User: The target is deoxyribosyltransferase.

Target sequence: MINKMTNRINVYLSGAIKNTDYKFQDWREYCSDSILAGFYPHLNIIDPNKFFNYTDKQPKTDKQCMDLFMYLLKKSDVLLVNLDQSNSSVGTGMEVEYAICNNIPIIAFGNKPETWYKWVEISAAVILEDAEEALEYIDNSYGVI

Starting minibinder: MSDEELEELIEELIAEFERAYRIVRAARRAGDEEKAEFWYRQMEDAYDRLIEKLAEMRERRAQ

Advisor: All structures here are computer models, and all effects on binding are predicted from them rather than measured.

User: The first step is E11D+R22Y in the binder. What happens?

Advisor: The pair is predicted to bind better and becomes the parent, the design that further replacements build on. On the binder's first helix, the shorter D11 keeps the hydrogen bond to target Y71 and adds a salt bridge to target K75. Y22 lies against target L36, as the arginine did, but also touches and hydrogen-bonds to target K50. Exchanging a positive charge for a polar ring plausibly suits that lysine, though either replacement could account for the gain.

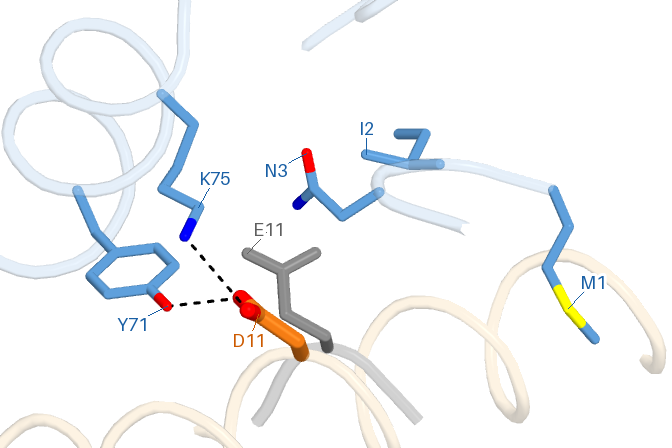
E11D, with the old side chain in gray, the new one in orange, and target residues including Y71 and K75 in blue. In every panel, a dashed line is a polar contact in that particular model; the text goes by what most predictions agree on, which may be fewer bonds.

User: What about I10L+Y22R?

Advisor: This comes out behind in the prediction, so the parent stays. Binder L10 rests against target Y71 just as isoleucine did. Restoring arginine at 22 keeps the contact with target L36 but gives up K50, which makes it the likelier cause.

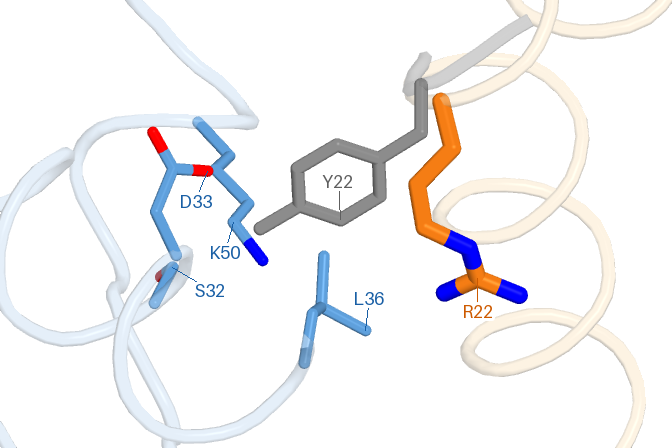
Y22R beside target S32, D33, L36 and K50.

User: And E18D+Y22R+L54G?

Advisor: It is predicted to bind far worse and is dropped. No reliable bound arrangement emerges, so only the old contacts can be described. In the parent, binder E18 and Y22 both engage target K50, while L54, on the second helix, lies against target D67, L68 and Y71. Glycine removes that hydrophobic side chain and tends to destabilize helices, but its share of the loss is unknown.

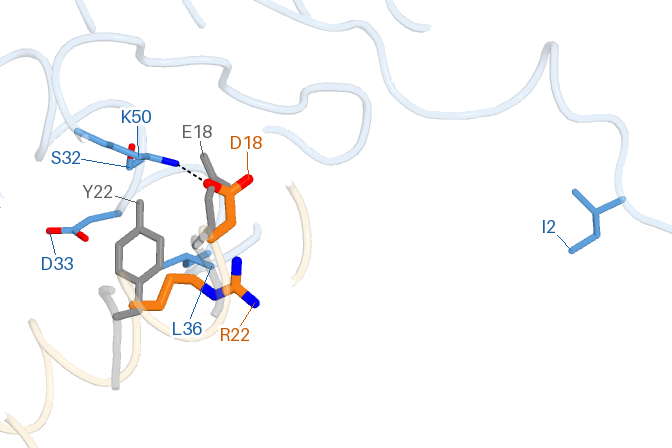
Y22R and E18D, with target residues including L36 and K50.

User: What does Y21A do alone?

Advisor: The alanine variant is predicted to bind worse and is not kept. The binder's tyrosine leaned on target K50, whereas alanine touches target Y54 instead. Nearby, binder Y22 loses its hold on K50, and binder R25 loses its salt bridge to target D33. A large side chain at 21 seems to help seat this stretch of helix.

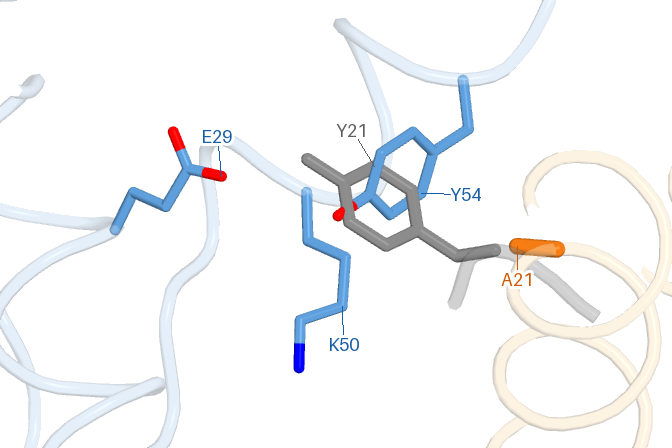
Y21A near target E29, K50 and Y54.

User: How does E7Y+R58Q fare?

Advisor: It falls behind the parent in the prediction and is set aside. Binder Y7 retains the contact and backbone hydrogen bond with target Y71, but cannot form the glutamate's salt bridges to target K74 and K75. Binder Q58 still touches target D67, without the arginine's salt bridge. Both replacements remove charge pairing, and either could be responsible.

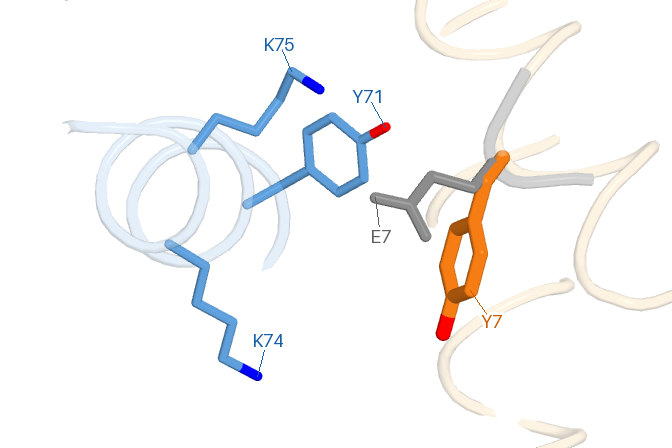
E7Y alongside target Y71, K74 and K75.

User: What about Y40K?

Advisor: This one is predicted to bind better, and it becomes the parent. The tyrosine, on the binder's second helix, only grazed the target loop from Y54 to D56. Lysine lies along target T55 and forms a salt bridge with D56, while binder V24, R25 and R28 gain contact with target Y54. A flexible, positive side chain apparently fits this acidic spot and may let the loop settle closer.

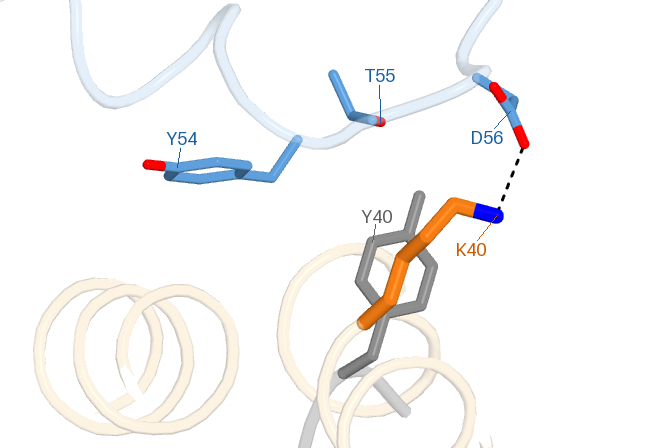
Y40K at target Y54, T55 and D56.

User: What comes of E44Y+L54F+A55Y?

Advisor: The prediction puts it far behind, so none of these is kept. Binder E44 hydrogen-bonded to target T55 and the backbone of D56, whereas tyrosine only rests against Y54 and T55. Binder F54 has the same neighbors as the leucine, and binder Y55 gains a hydrogen bond to the backbone of target Q64. Binder V24 and R25 also leave target Y54, so the added bulk may unsettle the fit around the loop.

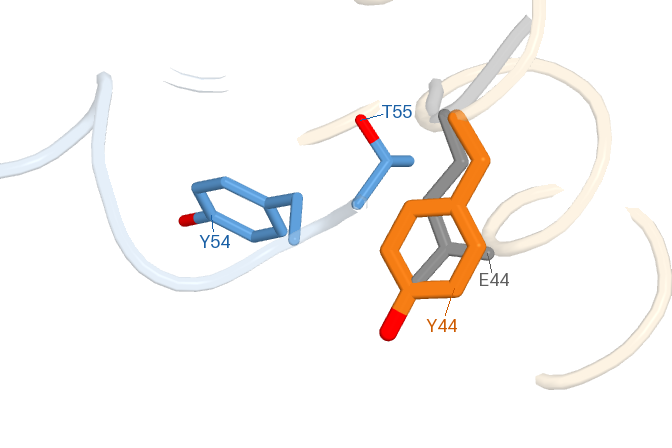
E44Y with target Y54 and T55, the old binder laid onto the new pose.

User: And I14W+M57Y?

Advisor: The pair is predicted to bind much worse, leaving the parent in place. Binder I14 touched target I2, F51 and Y71. Tryptophan keeps F51 but otherwise shifts to D47, L68 and L72. Binder Y57 adds target K74 to the methionine's contact with Y71, while binder E7 draws back from Y71. Crowding around that target tyrosine is possible, but the contacts do not clearly explain so large a drop.

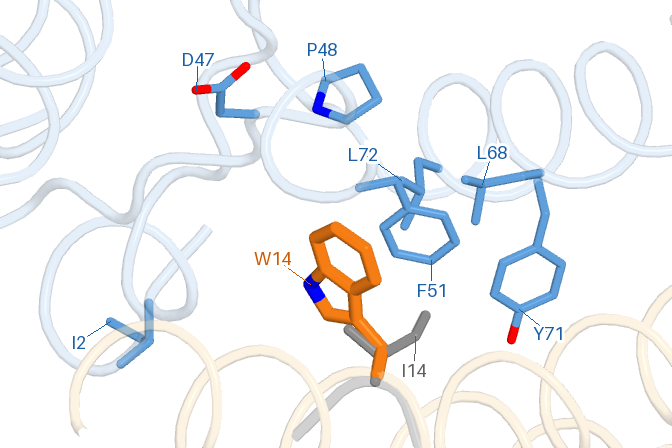
I14W among target residues including D47, F51, L68, Y71 and L72.

User: What happens with E7R+Y22M+K40L?

Advisor: It comes out far behind in the prediction and is discarded. Binder R7 puts a positive charge where glutamate paired with target K74 and K75. M22 keeps target L36 but loses K50, and L40 keeps target T55 but cannot pair with D56. Binder V24, R25 and R28 also lose target Y54. The greasier side chains seem poor substitutes for polar partners, though the effects cannot be separated.

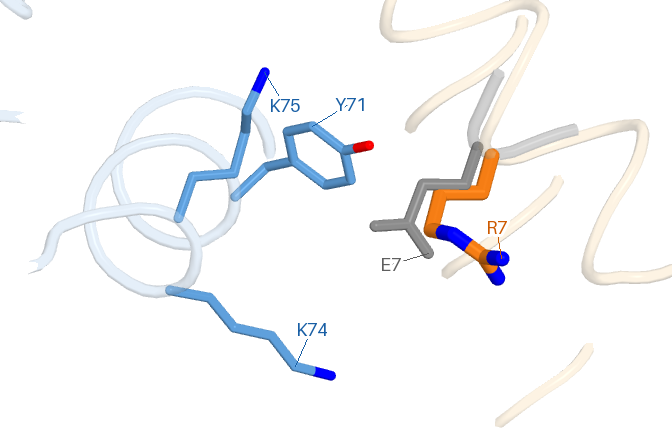
E7R next to target Y71, K74 and K75.

User: How about V24L+L54N+R61Y?

Advisor: Predicted binding is much worse, and the parent stands. Binder L24 loses the valine's contact with target Y54. N54 trades the leucine's packing against target D67, L68 and Y71 for a hydrogen bond to the D67 backbone. Binder Y61 replaces a like-charge encounter with target K74 by a hydrogen bond. The new bonds may be too little to repay the lost hydrophobic contact.

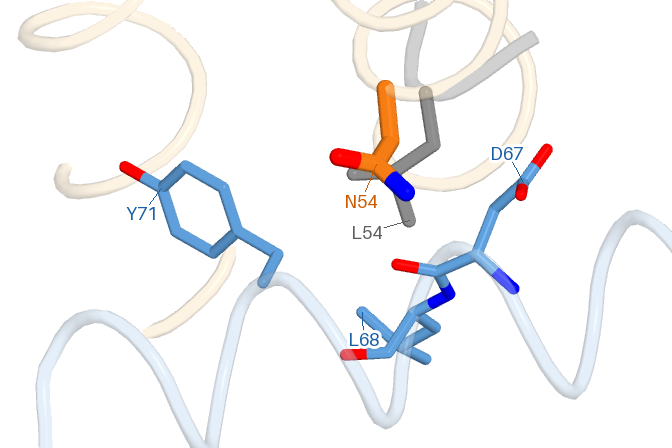
L54N facing target D67, L68 and Y71.

User: What does F17Y+E18M+Y47W give?

Advisor: It is about level with the parent in the prediction and is not carried forward. Binder Y17 stays on target F51 and hydrogen-bonds to the K50 backbone, while M18 moves from target M1 to K50. Binder W47 extends beyond F51 to target K57, Q58, P59 and L68. However, binder Y22 loses its hydrogen bond to K50, so gains and losses may cancel.

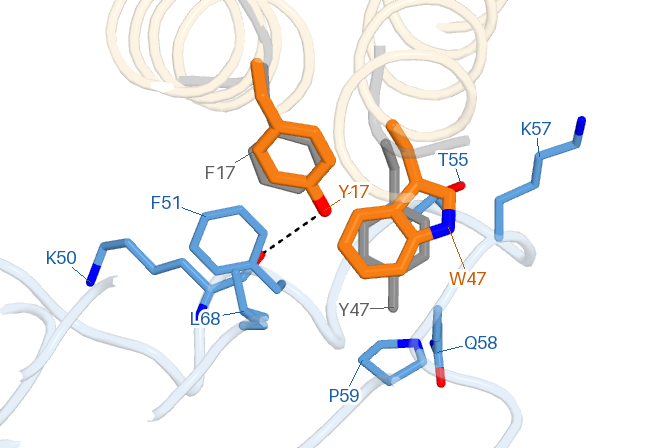
Y47W and F17Y, with target residues including K50, F51, K57, Q58 and P59.

User: And R25H+K40E+E44W?

Advisor: This combination is predicted to bind far worse and is dropped. Binder H25 loses the arginine's salt bridge to target D33 and its contact with Y54. E40 has no stable partner, as might be expected of an acid replacing the lysine that paired with target D56. W44 touches target N53 and K57 but lacks the glutamate's hydrogen bonds. Together they strip away much of the binder's hold on the loop.

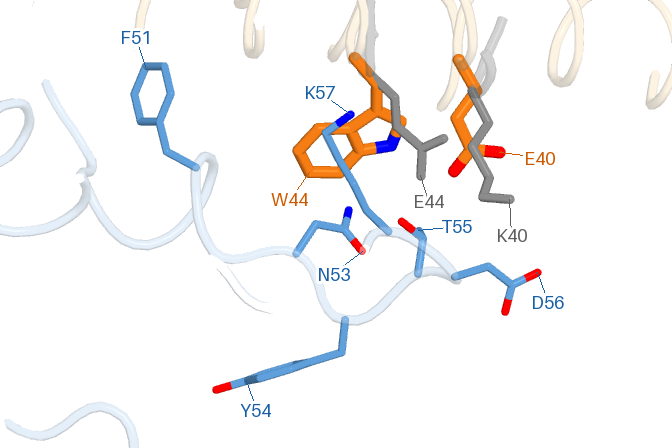
E44W and K40E by target N53, Y54, T55, D56 and K57.

User: What about I14Y+F17H+M57R?

Advisor: It comes out ahead in the prediction, and all three replacements pass into the new parent. Binder Y14 keeps target F51 and Y71, and exchanges I2 for L72 and K75. H17 keeps F51 but not K50, and R57 only brushes Y71. Further along, binder R25 hydrogen-bonds to target S32 and binder R29 pairs with D33, although binder E7 loses Y71 and K74. Tyrosine may span this hydrophobic patch with a polar edge better than isoleucine or the bulkier tryptophan, but it is not tested alone.

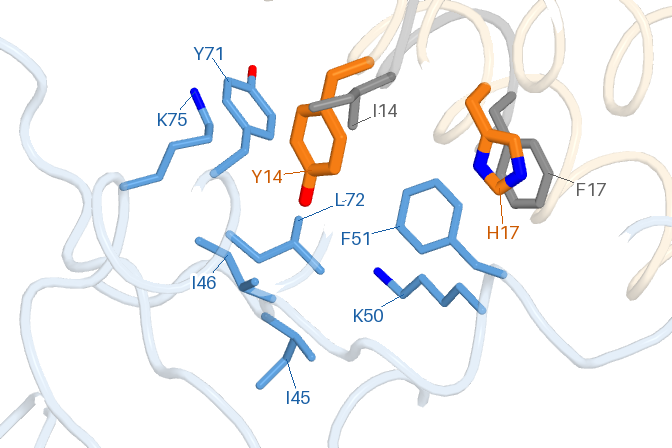
I14Y and F17H, with target residues including K50, F51, Y71, L72 and K75.

User: How does E18Q+R58E do?

Advisor: The prediction places it far behind, so the parent is unchanged. Neutral Q18 gives up the binder's salt bridge to target K50 and hardly reaches it. Binder R58 paired with target D67, despite the nearby positive K63, whereas E58 sets acid against acid. Lost attraction and new repulsion probably both contribute.

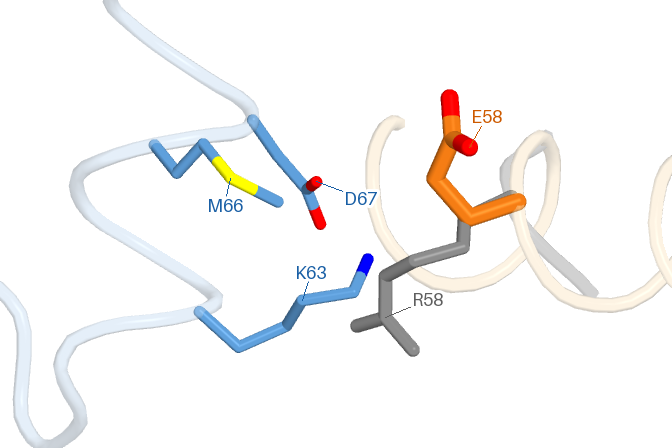
R58E near target K63, M66 and D67.

User: What about L50F+A55N+R58Y?

Advisor: It is predicted to bind much worse and is not adopted. Binder F50 adds target L68 and Y71 to its contact with F51, and N55 reaches target Q64. Y58 lies against target K63, Q64 and D67 but forms no salt bridge. Elsewhere, binder Y22 lets go of target K50. The wider packing does not appear to make up for these polar losses.

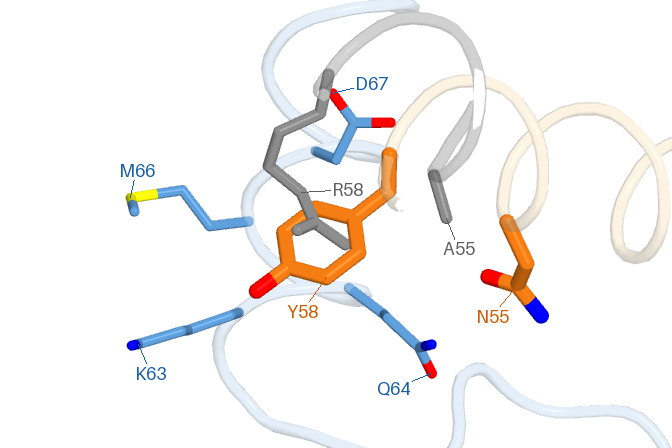
R58Y and A55N beside target K63, Q64, M66 and D67.

User: And Y14I+H17T+R28Y?

Advisor: This comes out behind in the prediction and is left out. Binder I14 touches target Y71 and L72 but lacks the tyrosine's reach to F51 and K75. T17 still meets target F51, and Y28 still meets target Y54. Binder E7 regains Y71 and K74, while binder Y47 loses its hydrogen bond to the target Q58 backbone. The result is consistent with a preference for tyrosine at 14, without proving it.

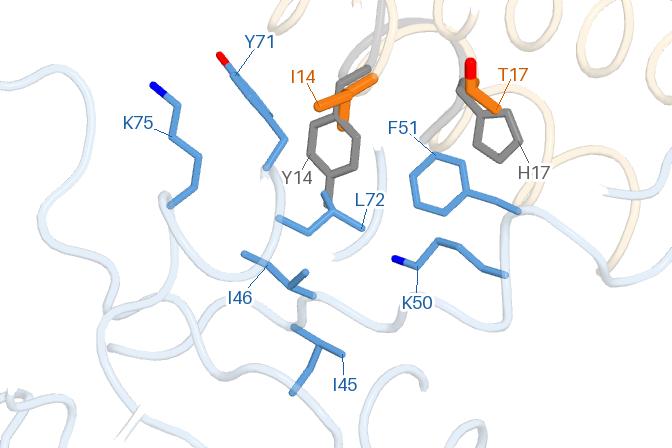
Y14I and H17T, with target residues including F51, Y71, L72 and K75.

User: What does Y21F+R61V do?

Advisor: Predicted binding is essentially unchanged, and the parent is retained. Binder F21 lies against target K50 and Y54 just as tyrosine did, which suggests, given the alanine result, that the ring matters more than its hydroxyl. Binder V61 removes the positive charge near target K74 and makes no lasting contact, with no evident benefit.

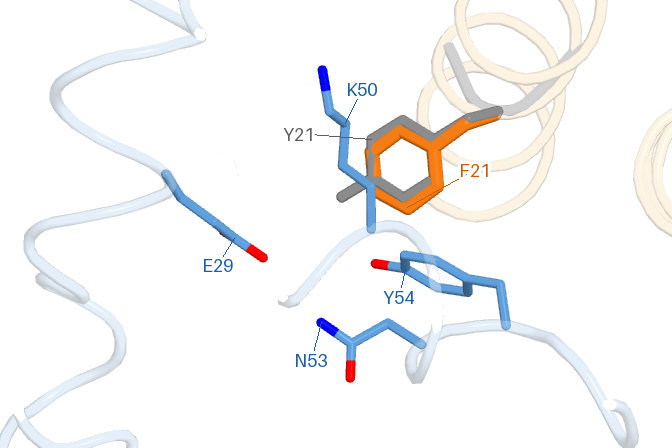
Y21F with target E29, K50, N53 and Y54.

User: Which design is best overall?

Advisor: The design carrying E11D+I14Y+F17H+R22Y+Y40K+M57R, which is predicted to bind far better than the start, with a confidently modelled interface.

Final sequence: MSDEELEELIDELYAEHERAYYIVRAARRAGDEEKAEFWKRQMEDAYDRLIEKLAERRERRAQ

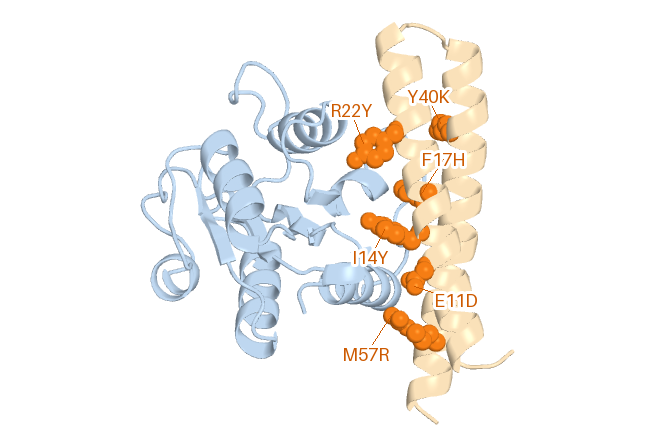
The final complex, with the target in pale blue, the binder in pale orange, and side chains that differ from the start as orange spheres.

User: So what does this target want from a binder?

Advisor: The predictions favor a closely fitted hydrophobic center surrounded by matched charges. In the center, binder Y14, L50 and L54 cover target F51, L68, Y71 and L72. Target K50 is best served by an aromatic ring at binder 21, tyrosine at 22 and glutamate at 18. At the target loop, the favored arrangement has lysine at binder 40 for D56, glutamate at 44 for hydrogen bonds, and V24, R25 and R28 around target Y54. Around the edges, binder D11 pairs with target K75, R25 and R29 with target D33, and R58 with target D67.

The predictions disfavor removing or reversing these charges, shrinking binder 21, and placing large rings at 44 or tryptophan at 14. Designs with glycine, asparagine or phenylalanine at binder 54 all fall far behind too. Only Y21A and Y40K are tested singly, so the other preferences are inferred from combinations.